The target was an SRPBCC family protein from a Candidatus Manganitrophaceae bacterium.

Target sequence: MNSHTRTVTIQAEWKKVYDFLANPANLPKWAICFCQDIKHDANDWIVTTPMGEMKIRYDTDAERGLIDFYYGPDSNPAFTRVVPNGPEGTKYIFTFFQGPEIPDEVFAEQIKGLKTELSVLKDLMEN

Starting nanobody binder, numbered sequentially along the chain: EVQLVESGGGLVQPGGSLRLSCAASGRAFGFLSMAWFRQAPGQEREFVAGIGLNPSNTLYADSVRGRFTNSRDNSKNTLYLQMNSLRAEDTAVYYCAAVFRWNGRISTPAEEYKYWGQGTLVTVSS

The two are predicted to dock like this:
């Protein structure tokens, strides 16, 4: 099983970054390749993606800086961590996996998308 | 690996209609952004119509807008081009092209497409 881990260093206090990322309403502000929009429908969060609508679930632990995403009908995971990088900095760590039905070419496109999205996140947090 | 096979080309009179099909084999059709290109003798391949992963996301060259309709049926792994009001200048070999995408972008340059069919000849003549 292929996986990919990408990190971004953000010149912003880690709790500010954590609170932003842990709020599902903020997903379309930074995850721009994946998420065109998000809505809360009953007990579910529904994202609009280029592939259509899908469910996303957040599993968070603010004490440990944990934000795990589970998306789509198969609950595909993305494991992320927000950690301090000095007193005024943050390292955001994002790991996701190539599902068995995802061709290598699609996985490469997903990686390119994540790189763009983490750059957008950095810009948002630092301004 | 993806293989594309076009069909439906032929001889048609000006003002007539023709429907091209492109059957895809291989995996993960739903992640393919697909397009039709055409090439007349002595010309470079030109973009005709594209369709994204979402079937409602379409893009047409100005020369065919309003006359051609691009569509896809993901249950049959097939791309279609309905060509109406055909003109002599529509005469060309038509190619189906595809590339894996994760976003909704439709590319118009031919070099952005990795997989190509063999082509099907469309002749519009009296």

All structures and binding outcomes described here were predicted by computation, and none was measured.

The first variant was L53S+R101K+Y115W. In the starting binder, L53 in CDR2 lay against target M51, while in CDR3, R101 formed a salt bridge with target E109 and Y115 a hydrogen bond with target E105. The model judged the variant less likely to bind and could not place it reliably. Shrinking a hydrophobic side chain while disturbing polar contacts may have left too little to hold it. The starting design remained the current lead.

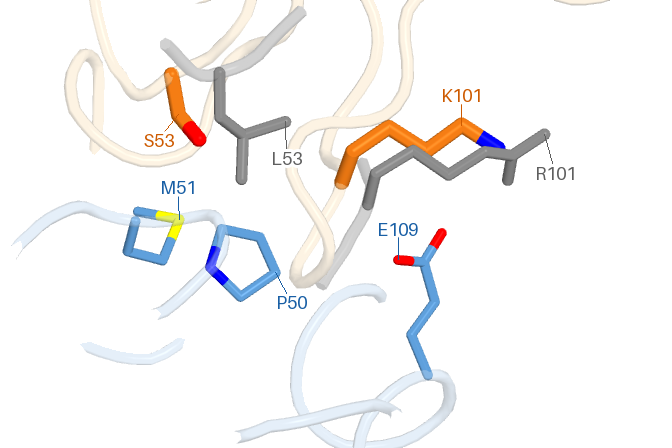
L53S and R101K near target P50, M51 and E109, with old side chains gray, new ones orange and target residues blue. Each close-up shows one of several predicted models, with close polar atoms joined by dashes; the discussion ignores those that don't recur across predictions.

G30Y+L53Y+F100K edited all three binder loops. G30 in CDR1 had grazed target M51, L53 had rested on it, and F100 in CDR3 had covered target P103, E105 and V106. Predicted binding became less likely. No dependable pose emerged, perhaps because lysine suited the proline and valine poorly or the tyrosines crowded the methionine.

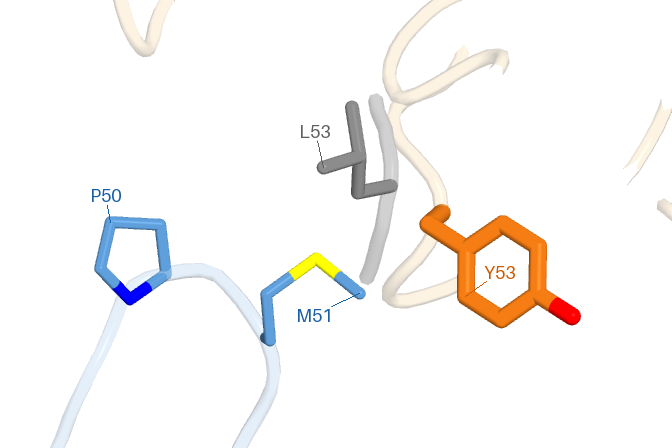
L53Y, overlaid on the earlier design's pose, beside target P50 and M51.

In G30R+R101K+G104F, the edits replaced the binder's salt-bridging R101 and two glycines: G30, near target M51, and G104 in CDR3, which only brushed target P50. By the model, this variant was far more likely to bind, and it became the current lead.

The new F104 settled against target C33, F34, C35, Q36, T48, T49 and P50, while R30 met target M51 and formed a salt bridge with target E101. Binder F31 also gained target P103, and W102 gained target P50. In exchange, K101 scarcely reached target E109, F100 left target P103, and K114 and Y115 lost their polar links to target E105. Burying an aromatic ring on a largely unused patch probably outweighed those losses, although no edit was tested alone.

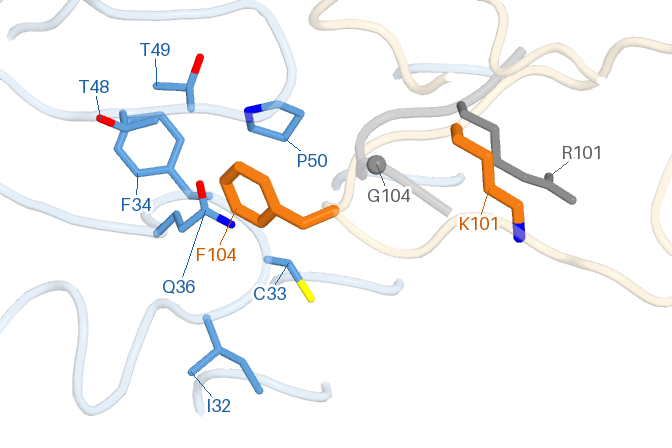
G104F and R101K, with target C33, F34, Q36, T48 and P50.

Next came F31L+K101R+W102F. Binder F31 in CDR1 had contacted target M51, I102, P103 and V106; K101 had skimmed target E109; and W102 in CDR3 had spanned target P50, M51, E109 and Q110. The variant was computed to be less likely to bind than the current lead. L31 kept only target M51 and V106, F102 traded target E109 for F34, and R101 did not recover its salt bridge. The smaller side chains probably filled the surface less well, and renewed links from binder K114 and Y115 to target E105 did not compensate.

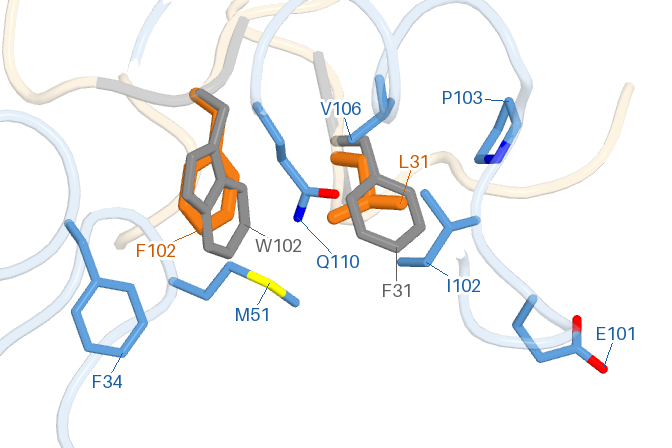
W102F and F31L among target F34, M51, I102, P103, V106 and Q110.

L53V+F100H+W102Q altered binder L53, which lay on target P50 and M51, F100, on target E105 and V106, and the broadly contacting W102. The modelled likelihood of binding fell sharply. V53 retained only target M51, while H100 and Q102 made hydrogen bonds to target E105 and Q110, respectively. Polar groups must shed water to pair up, so these bonds may have repaid little of the lost hydrophobic packing.

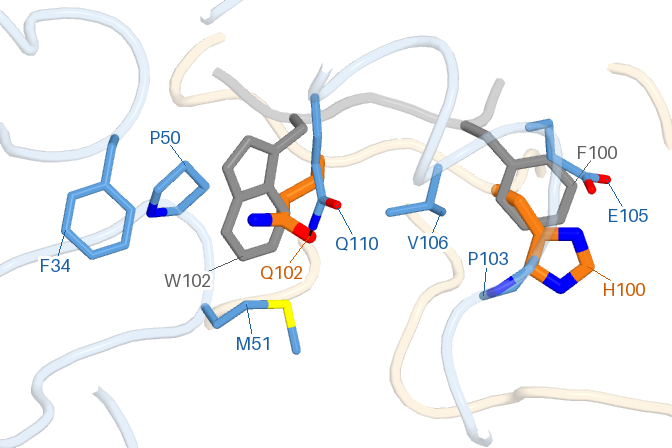
W102Q and F100H, with target P50, M51, E105, V106 and Q110.

With L53W+K101H+W102Q, the binder changed at two residues that had shared target P50 and M51, and at K101, on the fringe of target E109. This variant was far less likely to bind, according to the model. Its placement was uncertain, so contacts offered no explanation, but a tryptophan at 53 apparently could not make up for removing the one at 102.

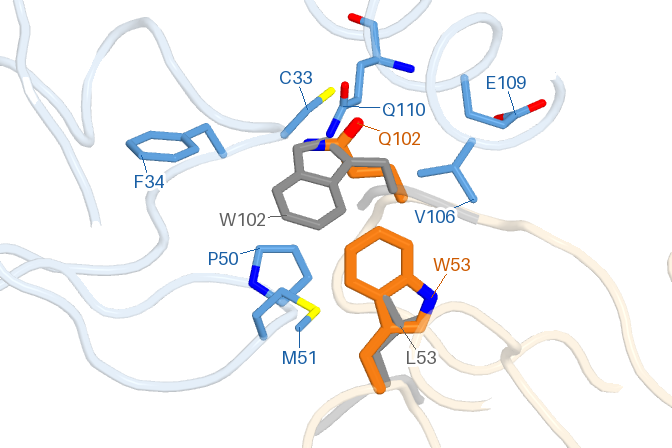
W102Q and L53W near target P50, M51, E109 and Q110.

L53I+N54G+F104P replaced binder L53, beside target P50 and M51; N54, whose backbone hydrogen-bonded to that of target P50; and F104, which covered target C33–Q36 and T48–P50. The model rated binding much less likely. I53 held only target P50, G54 lost the hydrogen bond, and P104 hardly reached target Q36. Uncovering the patch beneath the phenyl ring was a plausible main cost.

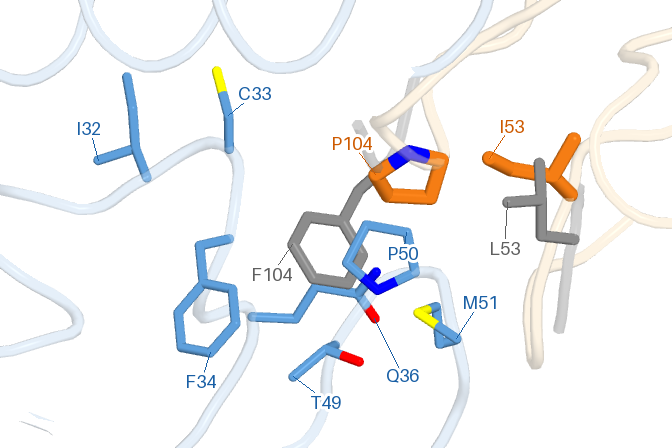
F104P and L53I, with target C33, F34, Q36, P50 and M51.

F31Y+N54T+W102L changed the binder's aromatic residues around target M51, together with its backbone partner for target P50. Binding was less likely in the prediction. Y31 preserved the old ring's contacts, but T54 lacked the hydrogen bond and L102 exchanged target P50 for V106. Binder R30 also lost its salt bridge and F104 lost target C33 and F34, suggesting that the disturbance spread beyond the edited positions.

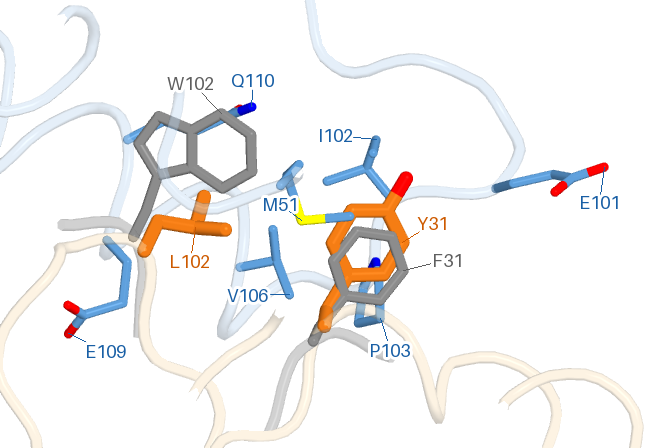
W102L and F31Y among target M51, I102, P103, V106, E109 and Q110.

The same positions changed in F31L+N54S+W102Y, where binder F31 had reached target I102 and P103, N54 target P50, and W102 target E109. This combination came out far less likely to bind in the model. L31 and Y102 gave up those contacts, and S54 only grazed target P50. Leucine and tyrosine seemed to lack the reach of the larger residues they replaced.

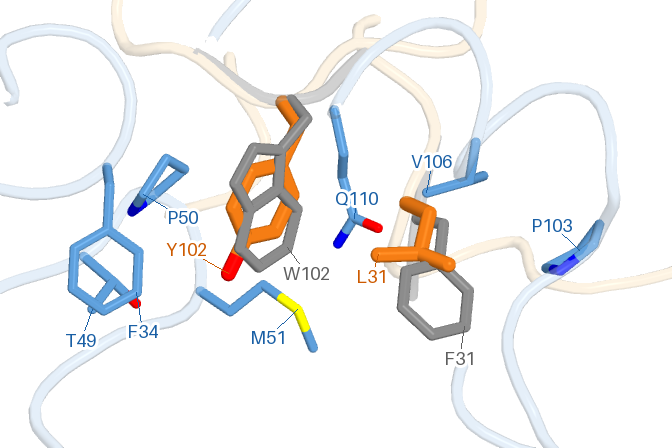
W102Y and F31L near target P50, M51, P103, V106 and Q110.

F31M+L53Y+N103V edited binder F31 and L53, both against target M51, and N103 in CDR3, which leaned on target C33. The computed prospect of binding dropped steeply, and no trustworthy complex was obtained. The cause remained unclear, though a bulky ring at 53 or a β-branched valine at 103 could have strained the loops.

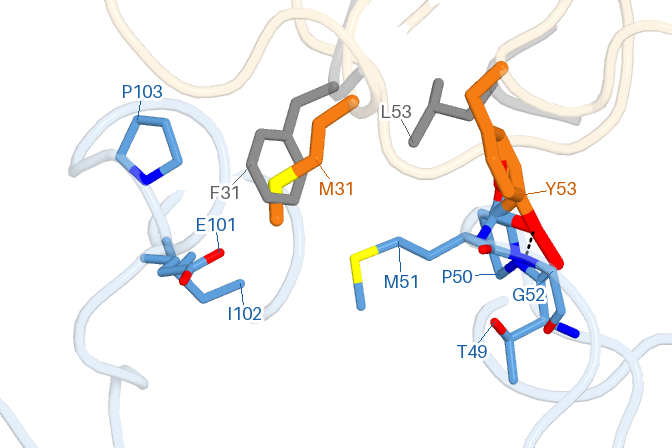
F31M and L53Y, with target P50, M51, G52, I102 and P103.

In F31I+N54D+F100L, aliphatic residues replaced the binder rings that shared target V106, and aspartate replaced the asparagine bonded to target P50. The model found the variant far less likely to bind and left its orientation unresolved. Reduced packing may have combined with an unfavorable negative charge near an already acidic site.

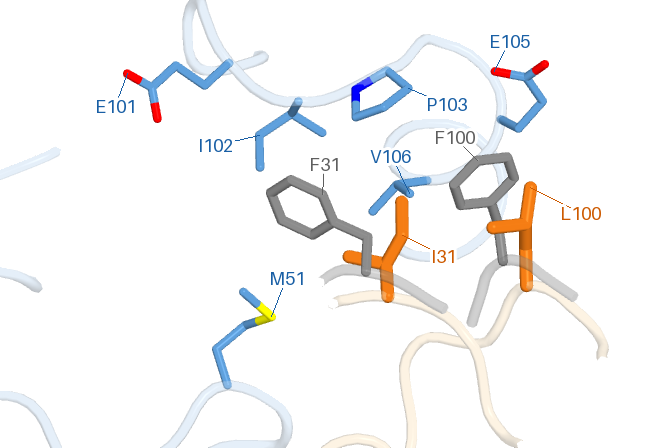
F31I and F100L beside target M51, I102, P103, E105 and V106.

K101Q+F104R changed the binder's marginal contact with target E109 and its extensive one with target C33–Q36 and T48–P50. Binding became much less likely by the model's estimate. Q101 had no consistent partner, and R104 rested only on target Q36. Size alone appeared insufficient at 104, where a flexible, charged side chain would be costly to bury.

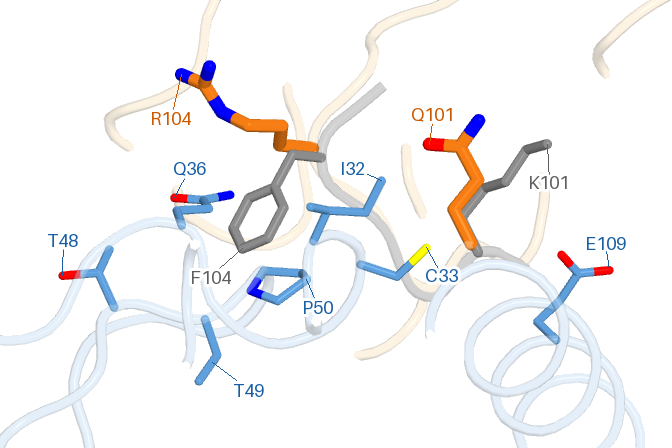
F104R and K101Q, with target C33, Q36, T48, P50 and E109.

L53V+F104S shortened two binder side chains that had met at target P50, with L53 also touching target M51. The prediction was a variant far less likely to bind. It had no reliable pose, plausibly because so much nonpolar surface had been removed from around the target's proline.

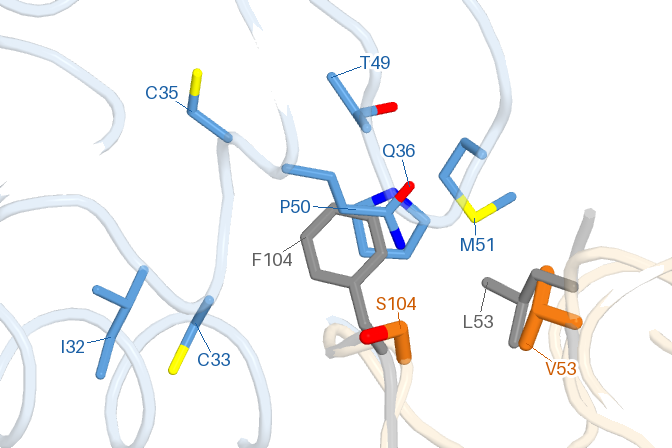
F104S and L53V near target C33, C35, Q36, P50 and M51.

L53F+F104L swapped those same neighbors of target P50, leaving the binder's composition unchanged. By the model, the swap made binding far less likely. No convincing arrangement was found, which suggested that hydrophobicity had to come in a suitable shape: a flat ring at 104 and a slimmer chain at 53.

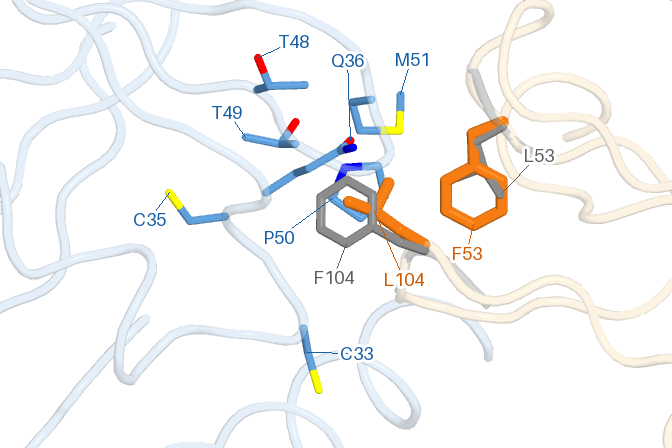
F104L and L53F, with target C33, Q36, T48, P50 and M51.

M34V+N103G paired an edit at binder M34 in CDR1, which had no persistent target contact, with removal of the N103 side chain beside target C33. The model considered this variant more likely to bind, making it the current lead. V34 stayed off the interface, and G103 only lightly touched target C33 and P50, so the contacts did not explain the gain. Glycine may have eased the turn between binder W102 and F104, or valine may have adjusted internal packing.

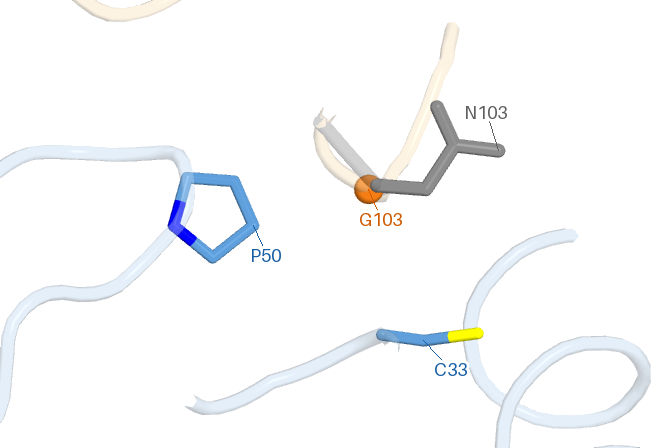
N103G beside target C33 and P50.

R27K+F31M+W102L followed. In the current lead, R27 in CDR1 formed a salt bridge with target E105, F31 contacted target M51, E101–P103 and V106, and W102 contacted target P50, M51, V106, E109 and Q110. The variant was predicted to be far less likely to bind. K27 disengaged, M31 lost target E101 and P103, and L102 lost target P50 and M51. Leucine seemed unable to span the target's loop and helix as fully as tryptophan had.

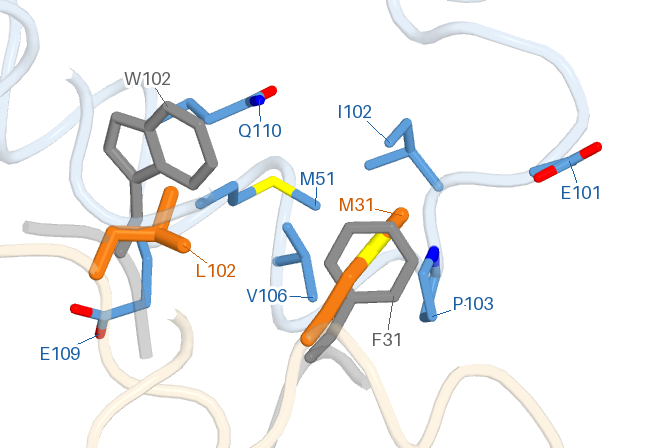
W102L and F31M among target M51, E101, P103, V106, E109 and Q110.

A28L+S33T+L53M involved binder A28 in CDR1, just within reach of target P103; S33, with no stable target partner; and L53, now resting on target M51 alone. The modelled likelihood of binding rose, and this variant became the current lead. L28 packed against target P103, M53 covered target P50 and M51, and W102 gained target C33, although R27 lost its salt bridge. The larger leucine and the flexible, unbranched methionine probably improved the nonpolar fit, but their effects were not separated from that of T33, which made no lasting target contact.

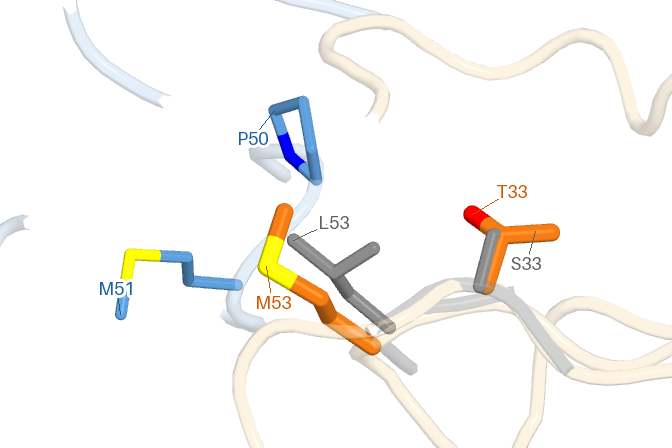
L53M and S33T, with target P50 and M51.

L28T+R30L+F104N replaced binder L28 on target P103, R30 paired with target E101, and F104 over target C33–Q36 and T48–P50. In the model, this left the binder far less likely to bind. T28 still met target P103, but L30 had no regular partner and N104 kept only target Q36. Losing both the salt bridge and the aromatic cover was the likely reason.

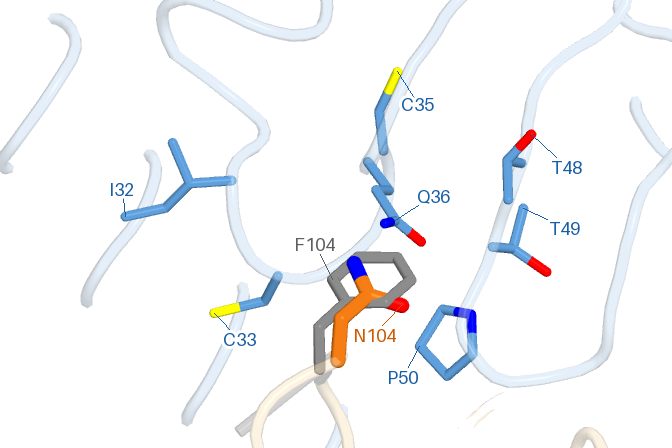
F104N near target C33, C35, Q36, T48, T49 and P50.

The best design overall carried A28L+G30R+S33T+M34V+L53M+R101K+N103G+G104F. Its interface was predicted with confidence, and by the model it was far more likely to bind than the starting nanobody.

Final sequence: EVQLVESGGGLVQPGGSLRLSCAASGRLFRFLTVAWFRQAPGQEREFVAGIGMNPSNTLYADSVRGRFTNSRDNSKNTLYLQMNSLRAEDTAVYYCAAVFKWGFRISTPAEEYKYWGQGTLVTVSS

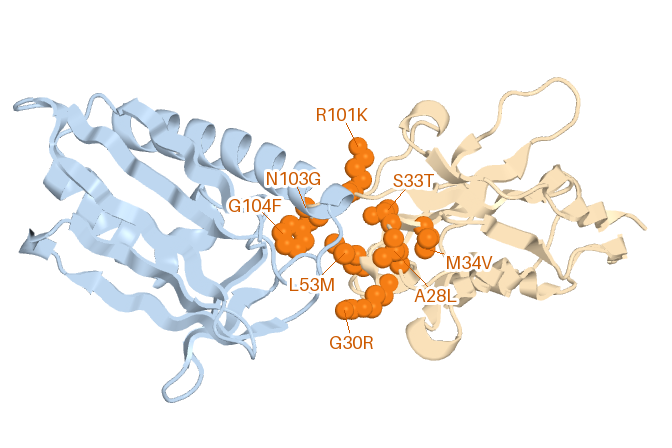
The whole final complex, with the target pale blue, the binder pale orange and side chains that differ from the start as orange spheres.

The predictions favored a binder that surrounded target P50 and M51 with closely fitted nonpolar side chains. Aromatic residues carried the interface: F104 on target C33–Q36 and T48–P50, W102 between the target's P50 loop and its helix at E109 and Q110, F31 between target M51 and P103, and F100 on target E105 and V106. Around them, the favored binder had a flexible methionine at 53, leucine at 28 against target P103, arginine at 30 opposite target E101, glycine at 103, and N54 with its backbone hydrogen bond to target P50.

Because edits always came in groups, these individual preferences remained inferences. The predictions disfavored every variant that replaced F31, F100, W102, F104 or N54, or put an aromatic, β-branched or small polar residue at binder position 53. Salt bridges and hydrogen bonds to target E105 and E109 appeared dispensable, and regaining those to target E105 never made up for lost aromatic packing.